# Reviewing a minibinder against YedF

The target was the sulfurtransferase-like selenium metabolism protein YedF from Marinilabiliaceae, or possibly one domain of it.

Target sequence: MHTVDTKGHLCPEPLIMARNAMKEVKEGEKMLVISDNETSYQNLMSFLSDLGANPVADQKEGQYFIEITKPAETSSGKEGNPEAYCNIPHNMPEDSNYVVVARGANMGEGDEELGSLLIRGYFNALKGMDNLPTHIIMYNGGVKLALKDTDTSESLAELEDKGVSIIVCGTCIDYYQIKEKVSVGRISNMYQIATKLAEAGHVVYL

Starting binder sequence: GPLSLRERIRRRRQLILKRRLYRKSYRISDKLDEKAERAIARAKRAGASRKQQNAMRAANNRFLRALDERRVAETAARVAKV

Computed backbone of the complex, before any changes:
């Protein structure tokens, strides 16, 4: 398997090295790209993915080993621009999760009818966003958002299908005796909720 | 009409059993979710994109939803025997 060692090089050199090496292998053949730092690793993953090389990485002893497959359509002169990837801020929390917390059935405090409209609007807007939260956590009055026959539960189900984990407070469900009415998410306890909040890179309170 | 004492005792026993069964089910789902999240974390370290991670979590969400629906039906059947 052809190997490209980019250790010690700075952007754009690792990307240029990988692109040049791909010219030397045949369509469908596998090759390995080695990186020694997270910035180069992230740039390589983005660049190679955009080229259709389907990169798969493993990390051992502080080094990154990226296996790729020469894409079928790169021979037509679509080589990409390595320098375009150097100005992307990679210290952004792209791999950091964020969590959304619904403390009640309304967004914010104030008028109940308006607050209900706003929280429905928020979940509807969230479905169209690129950067989804990993979790939406509901407790207290917020558990009512997950009940069947509500507009909010429909939006939450769509988010769940997109990979958002929806957690509903079990103590609250027991208090209201509404387990059979919950139509989305999974019921968990306060220890699990506290853990997810503590692990989140950022927490949004509605 | 108002419930007799015997009926109130039976309903309290049913409620206690139902809560116990649901709590057991929640603990099982918590463990399965922890396993799924560990698998997602391994995939992330191996270079899985955010989109791939979301797809894995979505599949786990569907699995846990289906399991919960089965458990609700089973709980109702067991509670009815009290």
């Amino acid at each position: 398997m052809h190997t490209v060692d980019t250790k010690g090089h700075l952007c754009p050199e690792p990307l240029i090295m990988a692109r040049n090496a791909m010219k030397e292998v045949k369509e469908g053949e596998k090759m390995l790209v080695i990186s020694d730092n997270e910035t180069s690793y992230q740039n390589l993953m983005s660049f190679l993915s955009d080229l259709g090389a389907n990169p798969v990485a493993d990390q051992k002893e502080g080094q990154y080993f990226i296996e790729i497959t020469k894409p079928a359509e790169t021979s037509s002169g679509k080589e990409g621009n390595p320098e375009a990837y150097c100005n992307i801020p990679h210290n952004m929390p792209e791999d950091s999760n964020y969590v959304v917390v619904a403390r009640g059935a309304n967004m914010g405090e104030g008028d109940e009818e308006l607050g209900s409209l706003l929280i429905r609007g928020y979940f509807n807007a969230l479905k169209g966003m690129d950067n989804l939260p990993t979790h939406i956590i509901m407790y207290n009055g917020g558990v009512k958002l997950a009940l069947k026959d509500t507009d909010t539960s429909e939006s939450l189900a769509e988010l769940e299908d997109k990979g958002v984990s929806i957690i509903v407070c079990g103590t609250c469900i027991d208090y209201y005796q509404i387990k059979e009415k919950v139509s989305v998410g999974r019921i968990s306890n306060m220890y699990q909720i506290a853990t997810k909040l503590a692990e989140a890179g950022h927490v949004v309170y509605l | 009409g108002p419930l007799s004492l015997r009926e109130r005792i039976r309903r309290r026993r049913q409620l206690i059993l139902k809560r116990r069964l649901y709590r057991k089910s929640y603990r099982i789902s918590d463990k399965l979710d922890e396993k799924a999240e560990r698998a997602i974390a391994r995939a992330k370290r191996a270079g899985a994109s955010r989109k791939q991670q979301n797809a894995m979590r979505a599949a786990n969400n569907r699995f846990l939803r289906a399991l919960d629906e089965r458990r609700v039906a089973e709980t109702a059947a067991r509670v009815a025997k009290v």

The site spanned target helices around Glu160, Lys179, Glu180 and Gln192, and a strand running from Arg186 to Ser188. The 82-residue minibinder met it with two helices. Every structure and binding outcome here came from computational prediction, and none was measured.

Each mutant was built on the running best and compared with it. Residues below belong to the binder unless assigned to the target.

## Lys18 to Arg

Changing Lys18 to Arg on the first helix caused a large predicted loss. Lysine had formed a salt bridge with target Glu180, whereas the mutant could not be placed reliably. Since arginine keeps the charge, its bulkier tip may have been the problem.

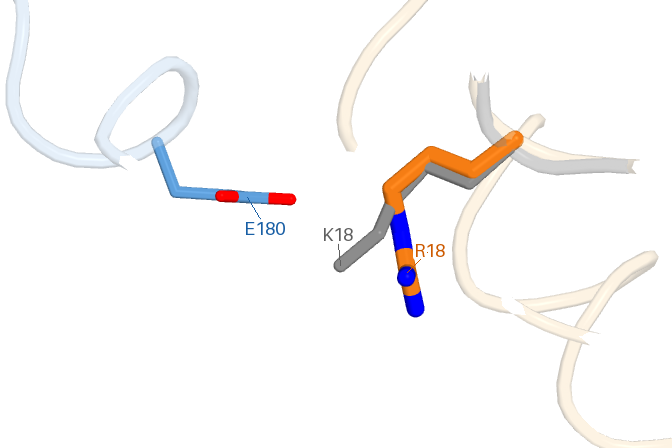
Lys18 to Arg overlaid on the earlier pose near target Glu180, with the old side chain gray, the new one orange and the target blue. In every panel, a dashed line is a polar contact in that particular model; a bond that most other predictions lack is treated as absent in the text.

## Ala58 to Ser and Leu64 to Phe

The second-helix pair Ala58 to Ser and Leu64 to Phe ranked lower. Both original residues had only grazed the target. Serine added a hydrogen bond to the backbone of target Asp161, and phenylalanine lay against target Arg186, so the new contacts did not explain the loss.

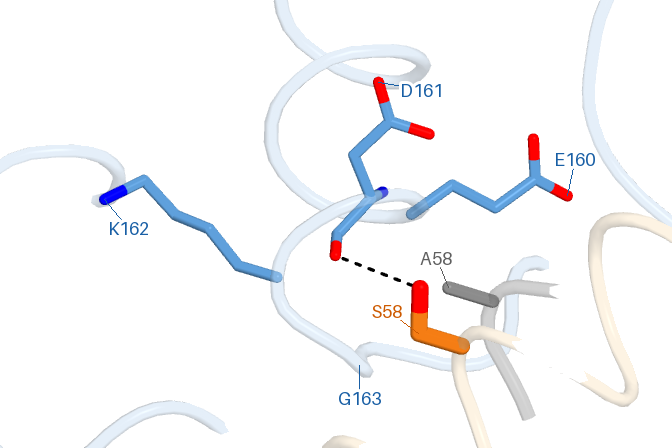
Ala58 to Ser beside target Glu160, Asp161, Lys162 and Gly163.

## Lys18 to Arg and Ser29 to Thr

Predicted affinity fell sharply when Lys18 to Arg was combined with Ser29 to Thr. Serine had sat just within reach of target Arg186, and no dependable complex emerged after the change. Arg18 alone had done the same, so this said little about threonine.

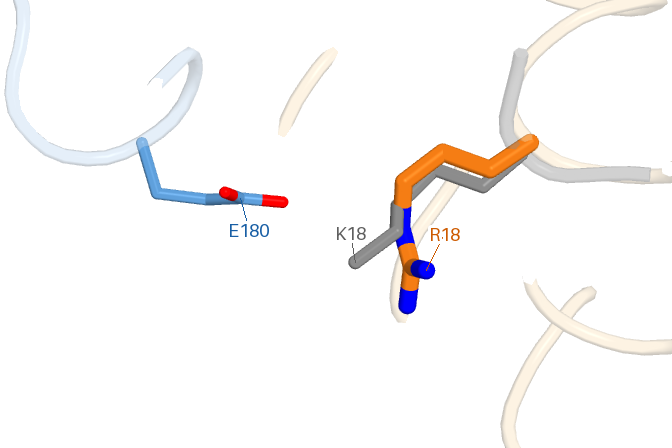
Lys18 to Arg near target Glu180, overlaid on the earlier pose.

## Glu37 to Asp and Gly47 to Gln

Glu37 to Asp with Gly47 to Gln ranked far worse, leaving the binding mode uncertain. Glu37 had brushed target His135 and Lys196, while Gly47, in the loop, had no lasting contact. Shorter reach or lost loop flexibility could have been responsible.

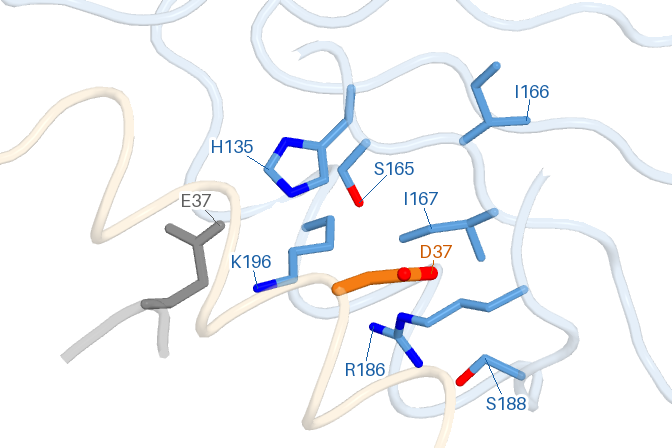
Glu37 to Asp overlaid on the earlier pose, near target His135, Arg186 and Lys196.

## Asp30 to Ile, Ala39 to Glu and Leu64 to Phe

Together, Asp30 to Ile, Ala39 to Glu and Leu64 to Phe ranked higher and became the running best. On the first helix, Asp30 had made a salt bridge to target Arg186 and a hydrogen bond to target Ser188. Isoleucine instead rested against target Ser188, Asn189 and Gln192. Phe64 leaned on target Arg186, and Glu39 found no regular partner.

Nonpolar packing may suit this patch, as even polar side chains offer carbon surfaces, but no single mutation could be credited.

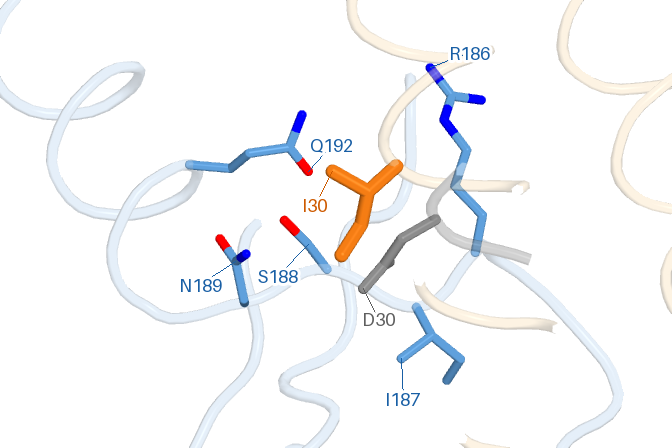
Asp30 to Ile beside target Arg186, Ser188, Asn189 and Gln192.

## Ser25 to Thr

Ser25 to Thr left the ranking essentially unchanged and was not kept. Neither side chain engaged the target consistently from this first-helix position.

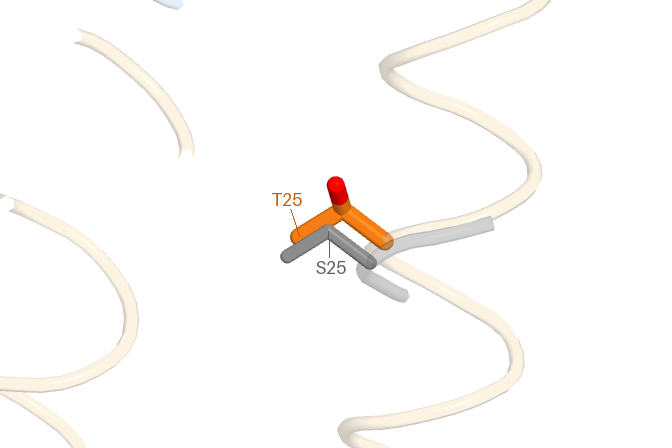
Ser25 to Thr, with no target residue close enough to draw.

## Tyr26 to Asn and Ala58 to Asp

Tyr26 to Asn plus Ala58 to Asp was predicted to weaken binding greatly, and gave no trustworthy pose. Tyrosine had hydrogen-bonded to target Asp174 and covered target Lys179 and Ile187, while alanine had lain near target Glu160 and Asp161. Losing the ring or adding an acid beside acids could each have hurt.

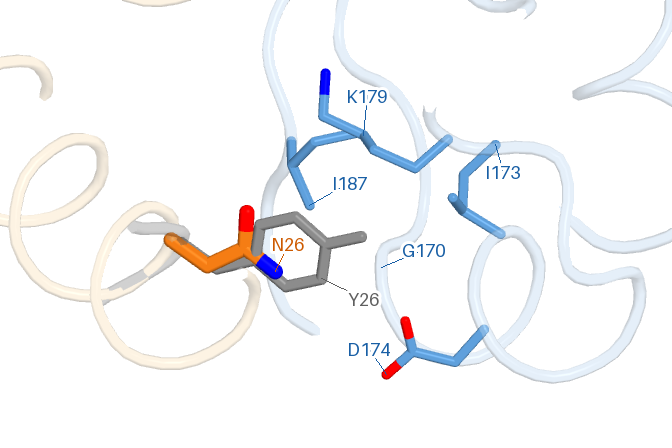
Tyr26 to Asn overlaid on the earlier pose, near target Asp174, Lys179 and Ile187.

## Leu15 to Glu and Ser29 to Thr

Leu15 to Glu and Ser29 to Thr, both on the first helix, brought a predicted gain and were carried forward. Position 15 gave up a marginal contact with target Gln177. Threonine, with its extra methyl group, settled against target Arg186, which serine had not held steadily. Arg57 also gained a hydrogen bond to the backbone of target Gly163. The added packing was a plausible cause, though not an isolated one.

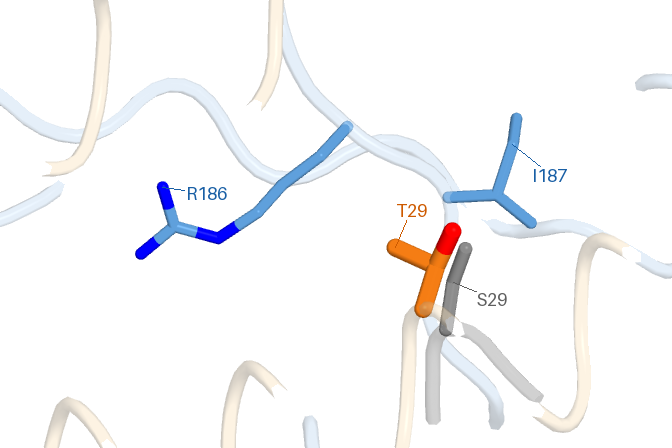
Ser29 to Thr beside target Arg186 and Ile187.

## Ile30 to His and Arg45 to Tyr

The mutant carrying Ile30 to His and Arg45 to Tyr ranked worse. Histidine kept isoleucine's neighbours and added a hydrogen bond to target Asn189. Tyr45 lost arginine's faint contacts with target Thr39, Cys86 and Asn87. Elsewhere, Tyr26 lost its bond to target Asp174, while Arg50 gained a salt bridge to target Asp95. The new polar contacts apparently did not repay what was given up.

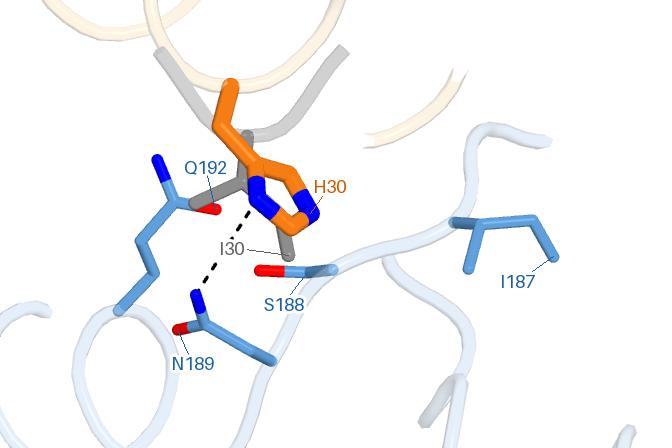
Ile30 to His beside target Ile187, Ser188, Asn189 and Gln192.

## Ala58 to Asp

On its own, Ala58 to Asp produced a large predicted loss. Alanine had lightly met target Glu160, Asp161 and Gly163, and the mutant had no convincing placement. Repulsion from the two target acids, perhaps with crowding, was the likely reason.

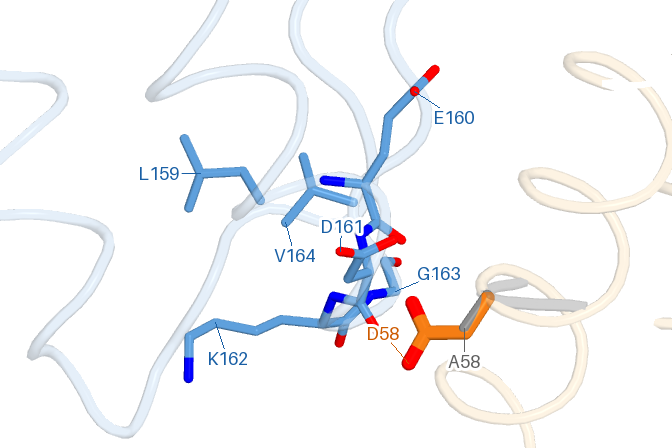
Ala58 to Asp overlaid on the earlier pose, near target Glu160, Asp161 and Gly163.

## Ala58 to Ser

Predicted affinity fell with Ala58 to Ser alone. Serine again hydrogen-bonded to the backbone of target Asp161. Because a neutral replacement also lost ground, charge was probably only part of the story here. Space may be tight, or burying a hydroxyl may cost more than its bond returns.

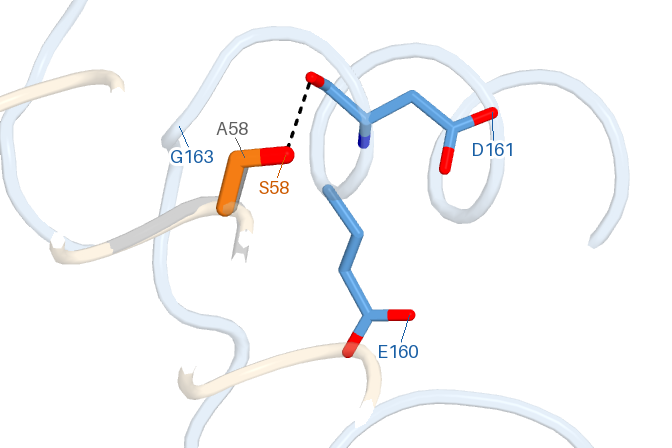
Ala58 to Ser beside target Glu160, Asp161 and Gly163.

## Asn61 to Gln and Asp68 to Asn

Asn61 to Gln with Asp68 to Asn ranked far lower, and the complex could not be modelled with confidence. From the second helix, Asn61 had hydrogen-bonded to target Ser165 and Arg186 and to the target backbone at Glu160 and Val164. Asp68 had formed a salt bridge with target Lys179. A longer amide might not fit that network, and a neutral one cannot make the bridge, but the two effects were not separated.

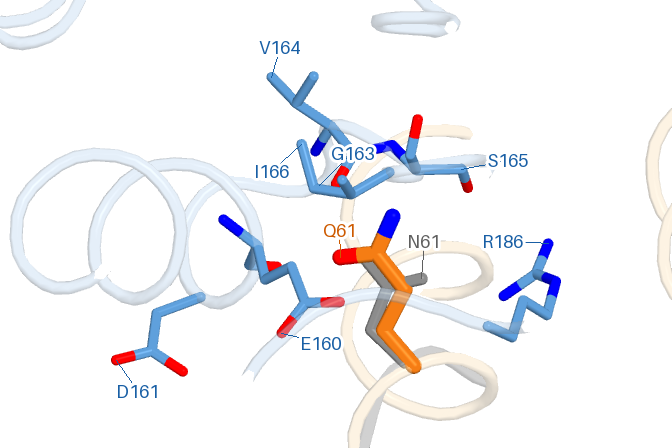
Asn61 to Gln overlaid on the earlier pose, near target Glu160, Val164, Ser165 and Arg186.

## Arg71 to Phe

Arg71 to Phe was predicted to strengthen binding and joined the running best. Neither residue made a persistent target contact, and Arg57 lost its bond to target Gly163, so the interface offered no explanation. An effect on the binder's own helices was possible.

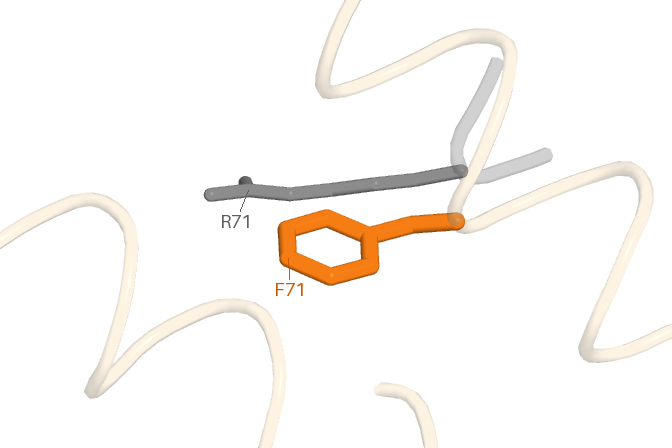
Arg71 to Phe, with no target residue close enough to draw.

## Glu15 to Asp

Shortening Glu15 to Asp made no appreciable difference to the ranking, and glutamate stayed. A glancing contact with target Gln177 disappeared, as did the bond from Arg65 to the backbone of target Ser183.

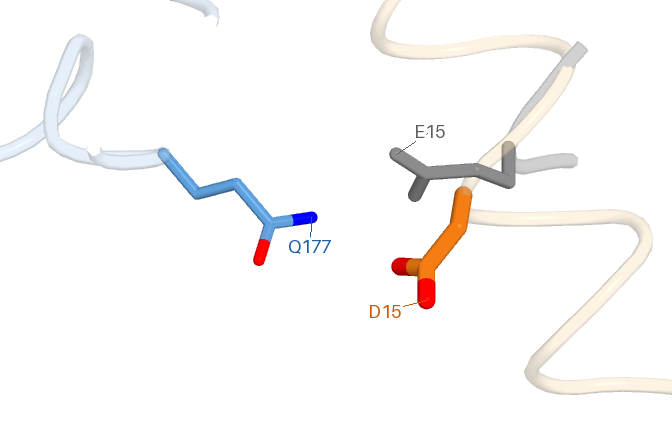
Glu15 to Asp near target Gln177.

## Glu15 to Arg, Gly47 to Pro and Arg65 to Pro

A large predicted loss followed Glu15 to Arg, Gly47 to Pro and Arg65 to Pro, with no reliable binding mode. Glu15 and Gly47 had been peripheral, but Arg65 had hydrogen-bonded to the target backbone at Ser183, Val184 and Gly185. Proline cannot donate those bonds and disrupts helices, making Pro65 a reasonable suspect, although the stiffer loop or reversed charge could have contributed.

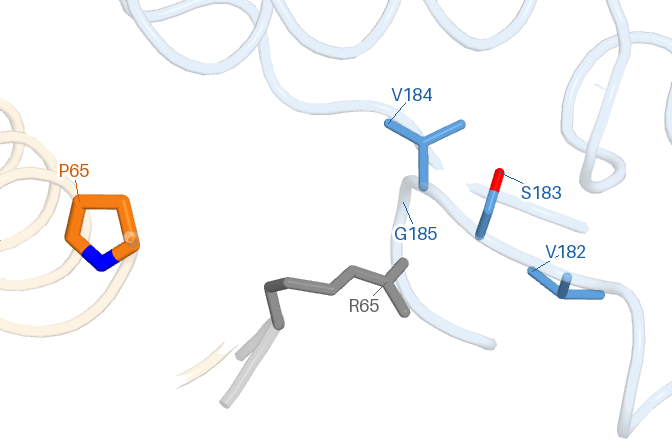
Arg65 to Pro overlaid on the earlier pose, near target Ser183, Val184 and Gly185.

## Lys18 to Val and Phe64 to Leu

Predicted affinity dropped steeply with Lys18 to Val and Phe64 to Leu. Leucine still lay against target Arg186, but valine lost lysine's salt bridge to target Glu180, and Tyr22 let go of that glutamate too. A new salt bridge from Arg65 to target Glu160 did not compensate. The contacts pointed toward position 18, without clearing Leu64.

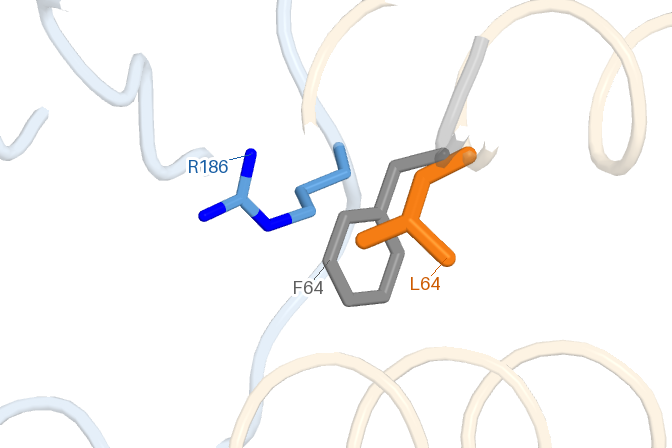
Phe64 to Leu beside target Arg186.

## Ile30 to Val, Gln52 to Gly and Phe64 to Tyr

The combination of Ile30 to Val, Gln52 to Gly and Phe64 to Tyr ranked much worse. The smaller valine no longer reached target Asn189, glycine lost a slight contact with target Leu10, and tyrosine stayed against target Arg186. Glu37 also lost its salt bridges to target Arg186 and Lys196. Thinner packing or a second helix loosened by glycine might have been to blame.

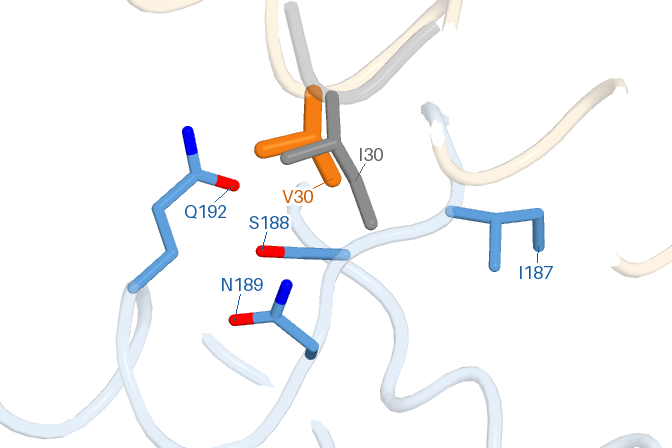
Ile30 to Val beside target Ile187, Ser188, Asn189 and Gln192.

## Tyr26 to Asn, Arg45 to Tyr and Phe64 to Tyr

Tyr26 to Asn, Arg45 to Tyr and Phe64 to Tyr were together predicted to weaken binding. Asparagine touched target Ile187 and hydrogen-bonded to target Lys179, but lost tyrosine's hold on target Asp174. Tyr45 met target Asn87, Tyr64 bonded to the backbone of target Ile187, and Arg19 paired with target Asp174. Those additions may have been outweighed by the missing ring and by contacts lost at Thr29, Asn61 and Arg65.

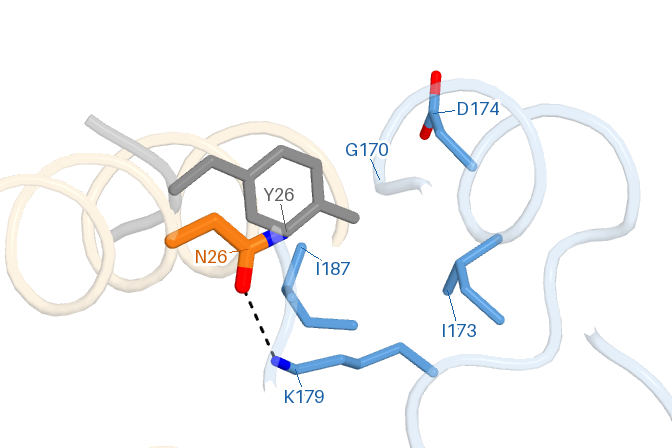
Tyr26 to Asn beside target Asp174, Lys179 and Ile187.

## The final design

The best design overall was the Arg71 to Phe mutant, which also carried Leu15 to Glu, Ser29 to Thr, Asp30 to Ile, Ala39 to Glu and Leu64 to Phe. It ranked far higher than the start, with a confidently predicted interface.

Final binder sequence: GPLSLRERIRRRRQEILKRRLYRKSYRITIKLDEKAEREIARAKRAGASRKQQNAMRAANNRFFRALDERFVAETAARVAKV

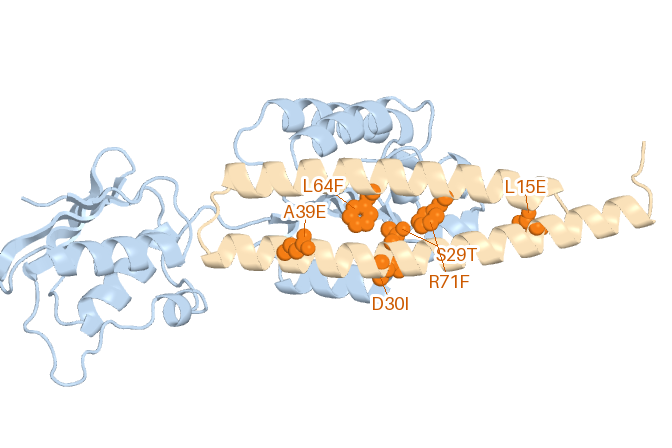
The final complex, with the target pale blue, the binder pale orange and side chains that differ from the start as orange spheres.

## What this target wants from a binder

Along the target strand and neighbouring Gln192, the predictions favored packing from Thr29, Ile30 and Phe64, though each arrived with other mutations. Beside them, the acids Asp33 and Glu37 paired with target Arg186 and Lys196. Phe71 was also favored, for reasons the contacts did not show.

Around target Asp174, Lys179 and Glu180, the preferred design kept lysine at 18, tyrosines at 22 and 26, and an acid at 68. Exposed target backbone was met by the short amide of Asn61 and the long hydrogen-bond donor Arg65.

The clearest things to avoid, each tested alone, were arginine at 18 and aspartate or serine at 58, where small, nonpolar alanine ranked best. Combined mutants also cautioned against histidine or valine at 30, and against proline or glycine in the second helix. An extra hydrogen bond was not in itself a sign of higher predicted affinity.